A binder to this site on the molybdopterin synthase sulfur carrier subunit from Gammaproteobacteria faced mixed chemistry: aromatic side chains on strands lay beside a charged helix and loops with exposed backbone. Covering such a surface meant displacing water from greasy and polar groups alike.

Target sequence: MIKVLFFARVRDQVGCNELEVELPDTVSNVGAFTDLLKSRNQACRDALSNPNILVAVNQEMASSQTTVEDGDEIAYFPPVTGG

Starting antibody Fv: VH: EVQLVESGGGLVQPGGSLRLSCAASGFTIDGKLLNWVRQAPGKGLEWVGEIGSKANGYTTHYAESVKGRFTISRDDSKNSLYLQMNSLKTEDTAVYYCARLGGDDGTDDQDDDDSAPWGQGTTVTVSS VL: DIVMTQTPLSLSVTPGQPASISCKSSQSIWEFARWSLLNWVLQKPGQSPQRLIYEDGNRSSGVPDRFSGSGSGTDFTLKISRVEAEDVGVYYCMQDDRDYTFGQGTKLEIK

Predicted starting complex, target first:
């Protein structure tokens, strides 16, 4: 199981705070996992298709190539432009 | 006009139960994360809990002070949010607001679905 | 648990003068280097709360540009460049990391 966290306006756009998602054997990195989430429903697709959305795996900044393993925590959050 | 309207408040004894309702108009709650917030007399705001969309399984989260006693639910077909309060304590005395806390309604926002409204509140008094 | 601490708790301002309200969190809102998801809420006398600032610096619809938010890490500030009579009320900071936590509020009054 992967624990998925949504922060700030991504949380509002997706319509939930967190999910638990089974990790298929065919999904091994953030890019593939994000595509899995986008197929879940329209709100996830719309929110996570924004190329500016950032991702962290186990509280470390990640890229689409970052490895994902069962038991990981994956967070999605918006970029913040300094004020 | 985007509105949230709470109802169902009243006087109840400790240990009792009460159910609050929140009716939305001017926007649809479908797809949105919704919240309850309360304010004790003369005190500040305290978050009570949230409920997620149907598409994400109506996931809920609660403040520790109410966990196990309060249950948030929604009926998207009635455009309504609910708070079931059980085992009420005097500390639960407050005005209860429903709200959408996270909408992105910036200065250029023309879409009512992006609003972050608060209701006007309903009063719950828990006393003997 | 995150605690949001506001200072001052009460503020009395001559109309036309600036005001500044500080909010500190007990820990960084995001340990992996996010700095800004603080919100500001105003409750005017006899009214429901209304959001002023979201995601640190974005004004909600209809909020005048004399209101601005800034900050990072654990330290955040709401500024009002010229206080007007309609600005009276209680100002709350609110973090929205994983749940919501409000500061204790700052009451703004006109001298």
């Amino acid at each position: 199981m992967i624990k998925v966290l949504f922060f700030a306006r991504v949380r509002d756009q997706v319509g939930c705070n967190e999910l638990e998602v089974e990790l298929p054997d065919t999904v091994s990195n953030v890019g593939a996992f994000t595509d899995l989430l986008k197929s879940r429903n329209q709100a996830c697709r719309d929110a996570l298709s924004n190329p500016n959305i950032l991702v962290a795996v186990n509280q470390e900044m990640a890229s689409s190539q970052t490895t994902v393993e069962d038991g990981d925590e994956i967070a999605y959050f918006p970029p913040v432009t300094g004020g | 006009e985007v509105q949230l309207v709470e109802s169902g408040g009243g006087l109840v004894q400790p240990g009792g139960s009460l159910r609050l309702s929140c009716a939305a108009s001017g926007f649809t709650i479908d797809g949105k994360l919704l919240n309850w917030v309360r304010q004790a007399p003369g005190k500040g705001l305290e978050w009570v809990g949230e409920i997620g969309s149907k598409a994400n399984g109506y996931t809920t989260h609660y403040a520790e002070s109410v966990k196990g006693r309060f249950t948030i639910s929604r009926d998207d077909s009635k455009n309504s949010l609910y708070l079931q309060m059980n085992s009420l304590k005097t500390e639960d005395t407050a005005v209860y607001y429903c709200a959408r806390l996270g909408g992105d309604d910036g200065t250029d926002d023309q879409d009512d679905d992006d609003s972050a409204p608060w209701g006007q509140g309903t009063t719950v008094t828990v006393s003997s | 648990d995150i605690v949001m601490t506001q200072t001052p708790l009460s503020l009395s301002v001559t109309p036309g003068q600036p005001a500044s309200i500080s909010c500190k969190s007990s820990q960084s809102i995001w340990e992996f280097a996010r700095w800004s998801l603080l919100n500001w809420v105003l409750q005017k006398p006899g009214q429901s709360p209304q959001r002023l600032i979201y995601e640190d610096g974005n004004r909600s619809s209809g909020v005048p540009d004399r209101f601005s938010g800034s900050g990072s890490g654990t330290d955040f500030t709401l500024k009002i460049s010229r206080v007007e009579a309609e600005d009276v009320g209680v100002y709350y900071c609110m973090q929205d990391d994983r749940d919501y936590t409000f500061g204790q509020g700052t009451k703004l009054e006109i001298k």

Residues were numbered sequentially along each chain, without an antibody numbering scheme. All structures and binding effects described here were computed rather than measured.

## Variant 1

Heavy-chain Leu33→Gly was combined with light-chain Trp30→Tyr and Arg98→Met. The leucine had touched target Arg11, Gly15 and Cys16, and the tryptophan target Phe7 and Phe77, while the arginine had bonded to target Phe6, Asn17 and Glu18. Predicted affinity fell sharply. No reliable pose emerged to show which loss mattered.

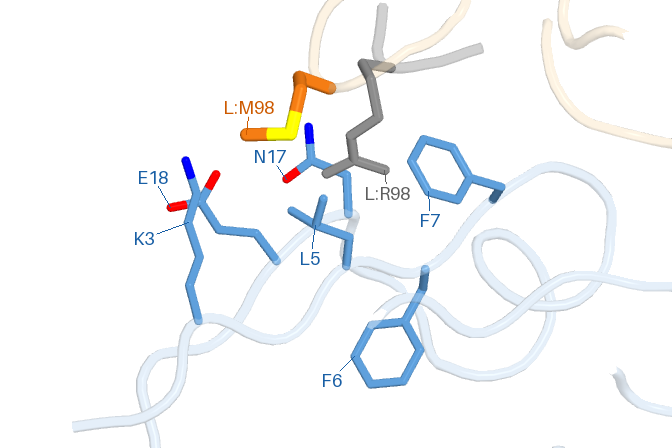
Light-chain Arg98→Met near target Phe7, Asn17 and Glu18, with the old side chain gray, the new one orange and target residues blue. These views use one predicted model apiece and draw its polar contacts as dashes; a bond that most other predictions lack is treated as absent in the text.

## Variant 2

Light-chain Phe32→Pro replaced a CDR-L1 ring that lay against target Ala56, Gln59 and Phe77. This variant was predicted to bind better and became the running best. Proline touched target Met61 and Phe77, while light-chain Trp30 reached target Ala56 and light-chain Arg98 paired with target Glu73. The smaller, stiffer residue may have let its neighbours settle closer.

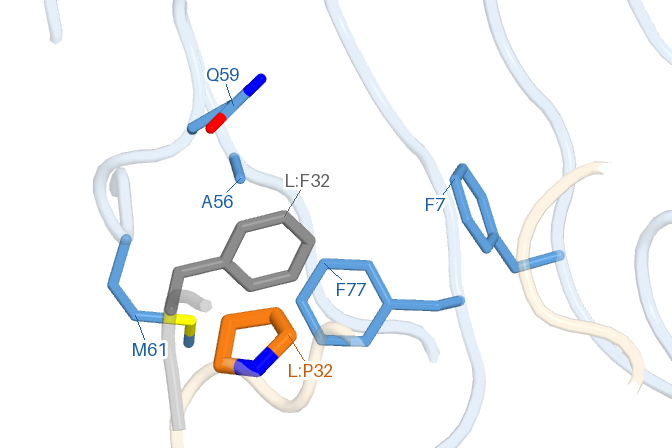
Light-chain Phe32→Pro with target Ala56, Gln59, Met61 and Phe77.

## Variant 3

Heavy-chain Ala55→Gly accompanied light-chain Glu55→Arg and Arg98→Leu. The alanine had grazed target Asn41; the glutamate and arginine had formed salt bridges with target Arg9 and Glu73, respectively. Binding was predicted to be far worse. The pose was uncertain, so the removal of both charge pairs was only a plausible explanation.

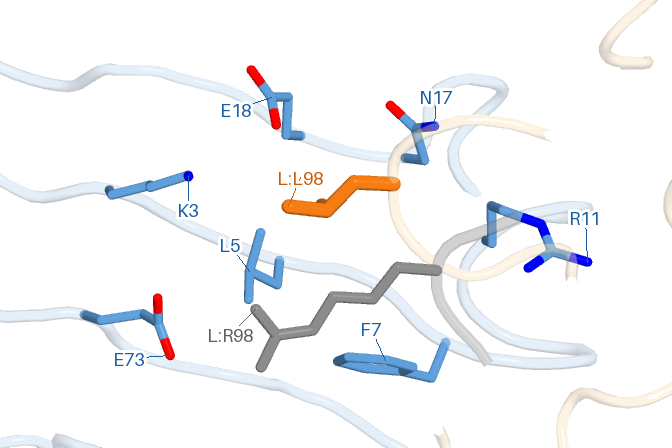
Light-chain Arg98→Leu with target Leu5, Asn17 and Glu73.

## Variant 4

Heavy-chain Ala55→Leu enlarged the CDR-H2 residue beside target Asn41, and heavy-chain Asp104→Tyr replaced a CDR-H3 salt-bridge partner of target Arg9. Predicted affinity rose, and both mutations entered the running best. Leucine rested against target Cys16, Leu19 and Asn41, and tyrosine against target Arg9. Added packing perhaps outweighed several lost polar bonds, though this comparison could not separate the mutations.

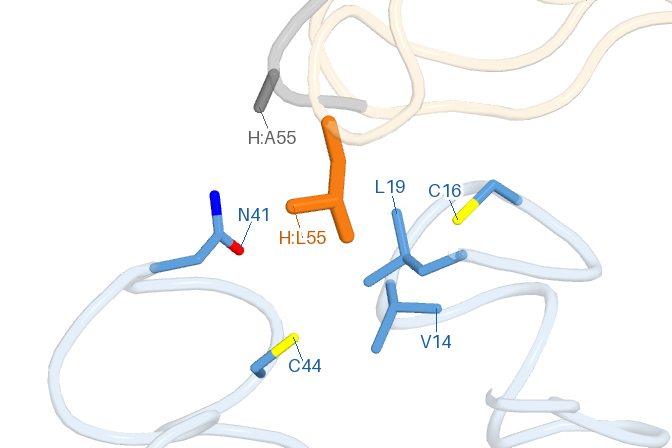
Heavy-chain Ala55→Leu with target Cys16, Leu19 and Asn41.

## Variant 5

Light-chain Ala33→Leu lengthened a CDR-L1 side chain touching target Phe7 and Phe77. Predicted affinity stayed about level, and alanine was retained. Leucine touched only target Phe77, so its extra bulk apparently found no further useful surface.

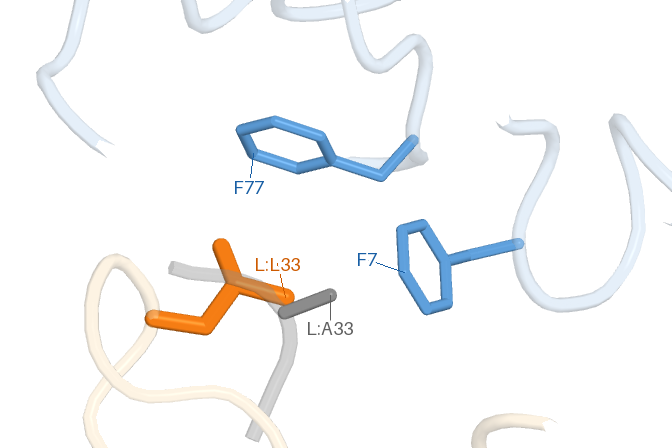
Light-chain Ala33→Leu with target Phe7 and Phe77.

## Variant 6

Heavy-chain Leu55→Ala reverted the residue lying against target Cys16, Leu19 and Asn41. The result was predicted to bind better and became the running best. In a shifted pose, the alanine backbone hydrogen-bonded to target Asn41, and heavy-chain Asn56 recovered its bonds to target Val14 and Asn41. A small side chain probably suited this polar network. Only heavy-chain Asp104→Tyr now distinguished the design from variant 2, which gave the tyrosine credit for the gain over that design.

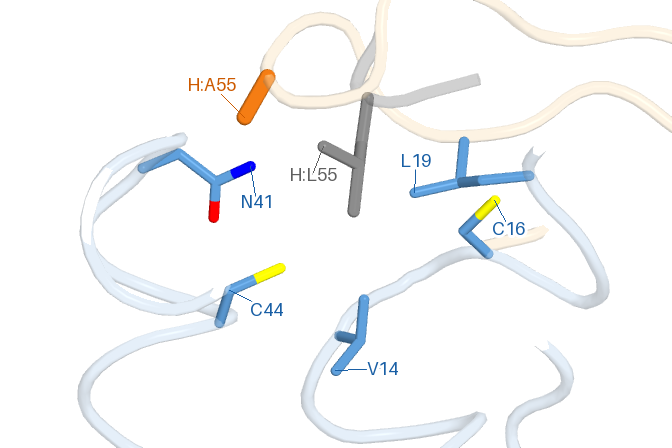
Heavy-chain Leu55→Ala with target Val14, Cys16, Leu19 and Asn41.

## Variant 7

Light-chain Trp35→Ala, Asp56→Gly and Arg98→Thr came together. The tryptophan had covered target Phe7, Phe77 and Val80, the aspartate had hydrogen-bonded to target Thr81, and the arginine had paired with target Glu73. Predicted affinity fell steeply. The pose moved, alanine kept only target Val80, and both of those polar links vanished. Lost aromatic packing and lost bonds may each have contributed.

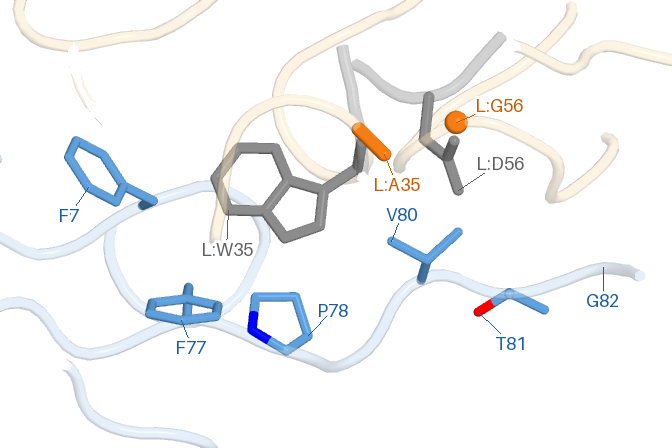
Light-chain Trp35→Ala and Asp56→Gly with target Phe7, Phe77, Val80 and Thr81.

## Variant 8

Light-chain Glu55→Arg, now alone, reversed a CDR-L2 charge beside target Ala8. The variant was predicted to bind worse. Arginine formed a salt bridge with target Asp12 but sat close to target Arg11, which lost its bridge to light-chain Asp96. Repulsion between the arginines likely cost more than the new pair supplied.

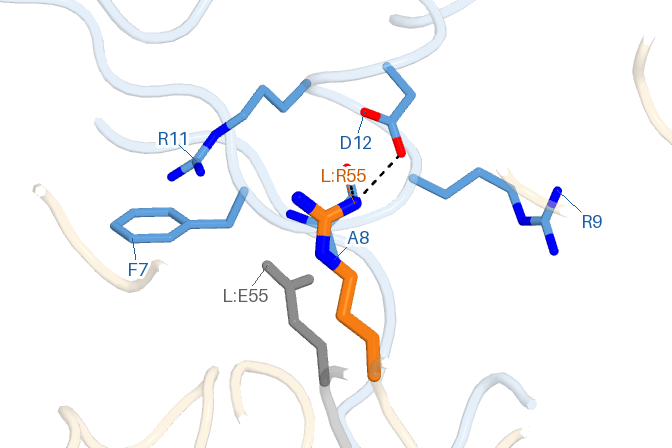
Light-chain Glu55→Arg with target Ala8, Arg11 and Asp12.

## Variant 9

Light-chain Ile29→Leu and Leu37→Glu in CDR-L1 joined Asp97→Phe in CDR-L3. The isoleucine had made no lasting contact, whereas the leucine had leaned on target Phe7 and the aspartate had brushed it. Predicted affinity rose, and all three passed into the running best.

Light-chain Glu37 kept the contact with target Phe7, hydrogen-bonded to the target Ala8 backbone and formed a salt bridge with target Arg11. Light-chain Phe97 settled against target Phe7, while light-chain Leu29 stayed off the interface. Charge pairing and ring packing were both plausible causes, but neither was isolated.

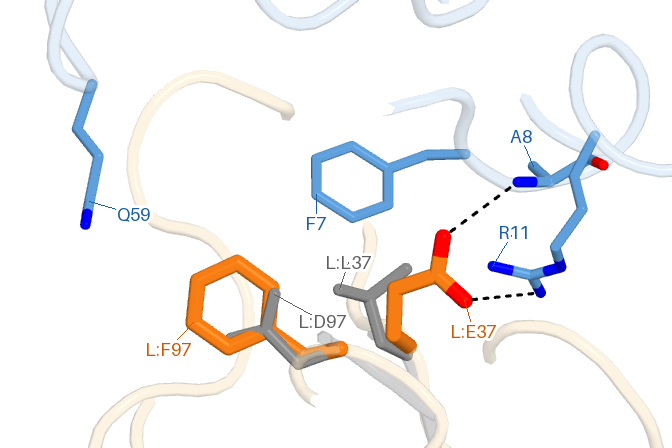
Light-chain Leu37→Glu and Asp97→Phe with target Phe7, Ala8 and Arg11.

## Variant 10

Heavy-chain Ala55→Gln and Thr59→Glu were combined with light-chain Asn58→Leu. The alanine had sat against target Asn41, the threonine had skimmed target Cys16, Glu18 and Leu19, and the asparagine had hydrogen-bonded to target Thr81. Binding was predicted to be worse. Glutamine added a bond to the target Gln42 backbone, but leucine could not keep the one to target Thr81. That loss, or placing an acid near target Glu18, may have been responsible.

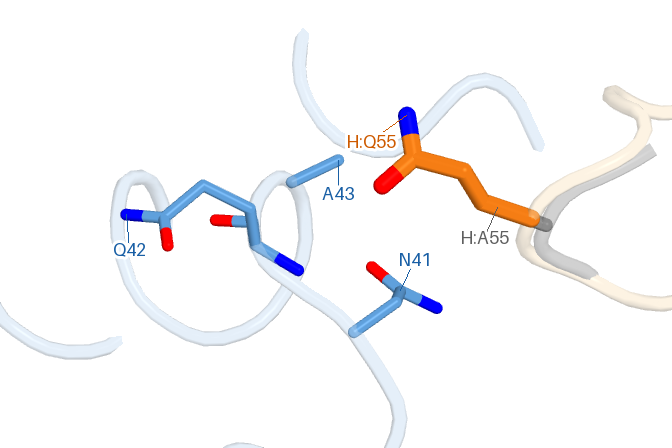
Heavy-chain Ala55→Gln with target Asn41, Gln42 and Ala43.

## Variant 11

Light-chain Tyr100→Arg changed a CDR-L3 residue in faint contact with target Arg11 and Asn17. Predicted affinity fell a long way. The new positive charge lay close to target Arg11, which lost its packing against light-chain Asp96. As in variant 8, like-charge repulsion was the probable cause.

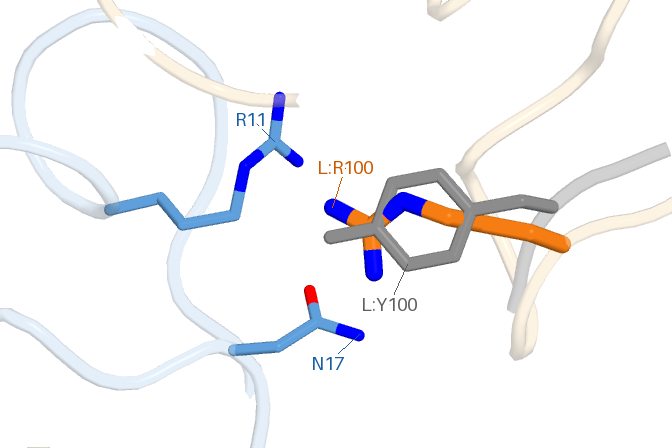
Light-chain Tyr100→Arg with target Arg11 and Asn17.

## Variant 12

Heavy-chain Thr107→Ser removed a methyl group from a CDR-H3 residue that grazed target Arg9 and Asp12. Predicted binding was essentially unchanged, and the running best kept threonine. Serine still brushed target Asp12, suggesting that the methyl had contributed little.

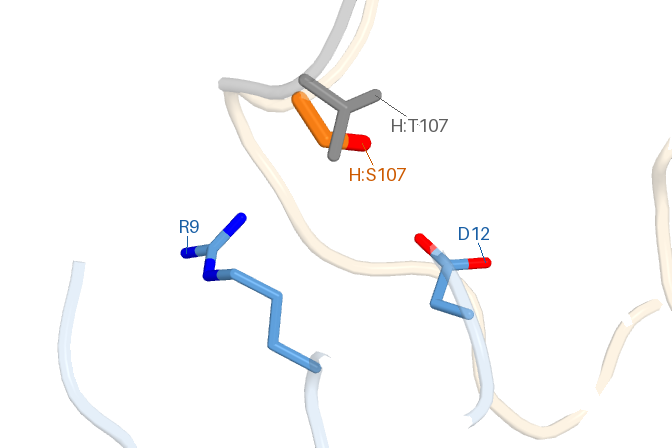
Heavy-chain Thr107→Ser with target Arg9 and Asp12.

## Variant 13

Heavy-chain Gly52→Leu was paired with light-chain Trp35→Gly. The glycine had just reached target Gly15; the tryptophan had spanned target Phe7, Ala8, Phe77, Pro78, Val80 and Thr81. The variant was predicted to bind far worse. The pose shifted, with leucine meeting target Cys16 and light-chain Gly35 making no stable contact. Losing the broad indole ring probably hurt, although added bulk in CDR-H2 could also have displaced the binder.

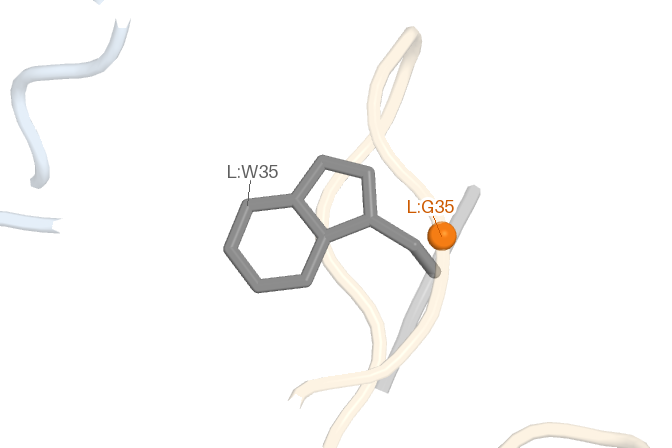
Light-chain Trp35→Gly, with the old binder laid onto the new pose and no target residue close enough to draw.

## Variant 14

Heavy-chain Gly103→Ser and Thr107→Ile altered residues at the fringe of target Asp12, while light-chain Glu55→Lys replaced what was by then a salt-bridge partner of target Arg11. A large fall in predicted affinity followed. No dependable pose was available to explain it, though positive charge near target Arg11 was again a reasonable suspect.

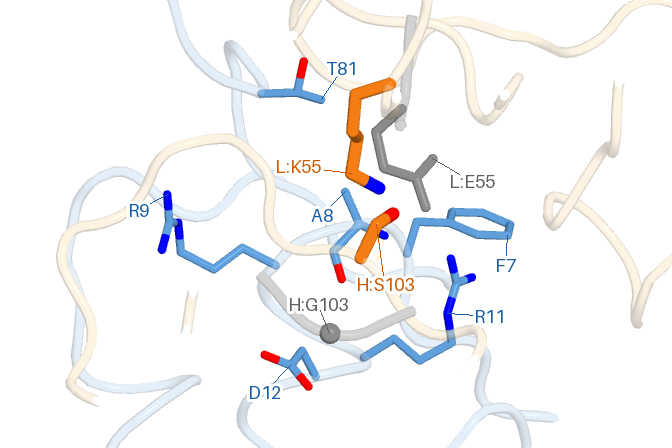
Light-chain Glu55→Lys and heavy-chain Gly103→Ser, laid onto the earlier design's pose, with target Ala8, Arg11, Asp12 and Thr81.

## Variant 15

Heavy-chain Asn56→Ala came with light-chain Trp30→Glu. The asparagine had hydrogen-bonded to target Val14 and Asn41, and the tryptophan had covered target Phe7, Ala56, Gln59, Ala75 and Phe77. Binding was predicted to be much worse. Alanine kept only a contact with target Cys16, and the new glutamate found no steady partner. The missing amide and the loss of a ring over a largely nonpolar patch could each have mattered.

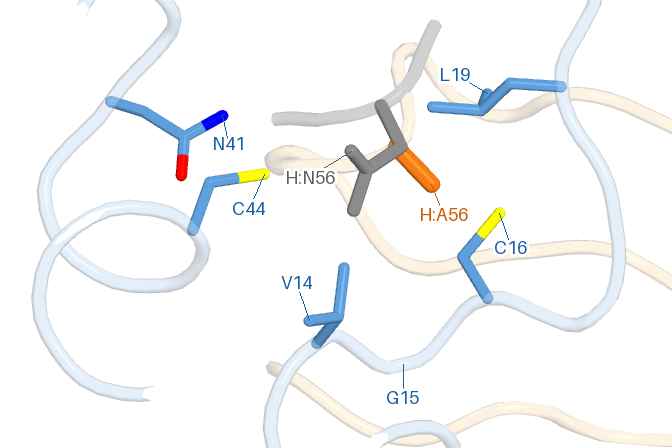
Heavy-chain Asn56→Ala with target Val14, Cys16 and Asn41.

## Variant 16

Light-chain Trp30→Gln and Trp35→Gly replaced both CDR-L1 tryptophans over target Phe7 and Phe77. Predicted affinity fell. Glutamine merely grazed target Gln59, and glycine target Val80. Light-chain Glu31 moved against the target's two rings, but apparently could not make up for the lost packing.

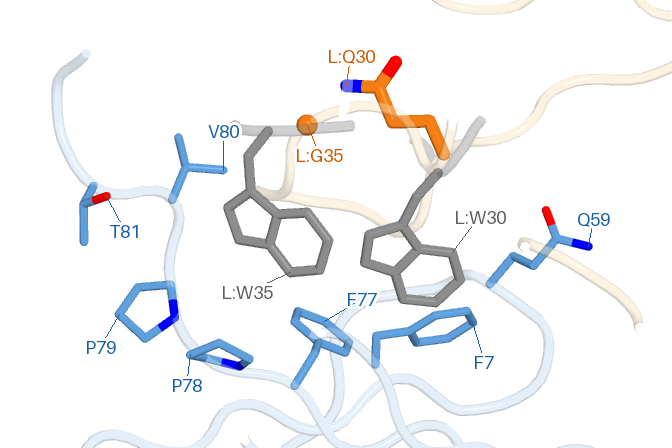
Light-chain Trp35→Gly and Trp30→Gln with target Phe7, Gln59, Phe77 and Val80.

## The resulting design

Variant 9 was the overall best and was predicted to bind far better than the start. It carried heavy-chain Asp104→Tyr and light-chain Ile29→Leu, Phe32→Pro, Leu37→Glu and Asp97→Phe, and its interface was modelled with confidence.

Final sequence: VH: EVQLVESGGGLVQPGGSLRLSCAASGFTIDGKLLNWVRQAPGKGLEWVGEIGSKANGYTTHYAESVKGRFTISRDDSKNSLYLQMNSLKTEDTAVYYCARLGGYDGTDDQDDDDSAPWGQGTTVTVSS VL: DIVMTQTPLSLSVTPGQPASISCKSSQSLWEPARWSELNWVLQKPGQSPQRLIYEDGNRSSGVPDRFSGSGSGTDFTLKISRVEAEDVGVYYCMQDFRDYTFGQGTKLEIK

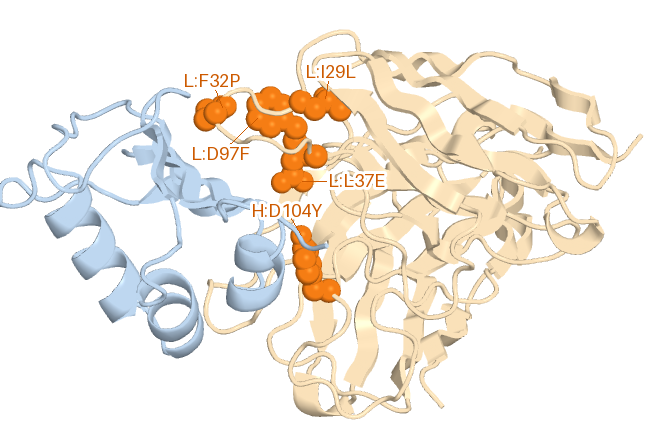
The whole final complex, with the target pale blue, the binder pale orange and side chains that differ from the start as orange spheres.

## What the target wanted

The predictions favored large aromatic side chains around target Phe7 and Phe77, supplied by light-chain Trp30, Trp35 and Phe97, with a compact proline at light-chain position 32. Around target Arg11 they favored acids: light-chain Glu37, Glu55 and Asp96. Support for those aromatics and for light-chain Glu37 came from contacts and combined mutations, and for light-chain Asp96 from contacts alone.

Elsewhere, the predictions preferred heavy-chain Tyr104 against target Ala8, Arg9 and Asp12, and a small heavy-chain Ala55 beside the hydrogen-bonding heavy-chain Asn56. Light-chain Arg98 paired with target Glu73, and every variant replacing it was predicted to bind far worse, though always with other mutations present.

The clearest thing to avoid was positive charge near target Arg11, at light-chain position 55 or 100. The predictions also disfavored variants that shrank either CDR-L1 tryptophan, and offered no reward for leucine at light-chain position 33 or serine at heavy-chain position 107.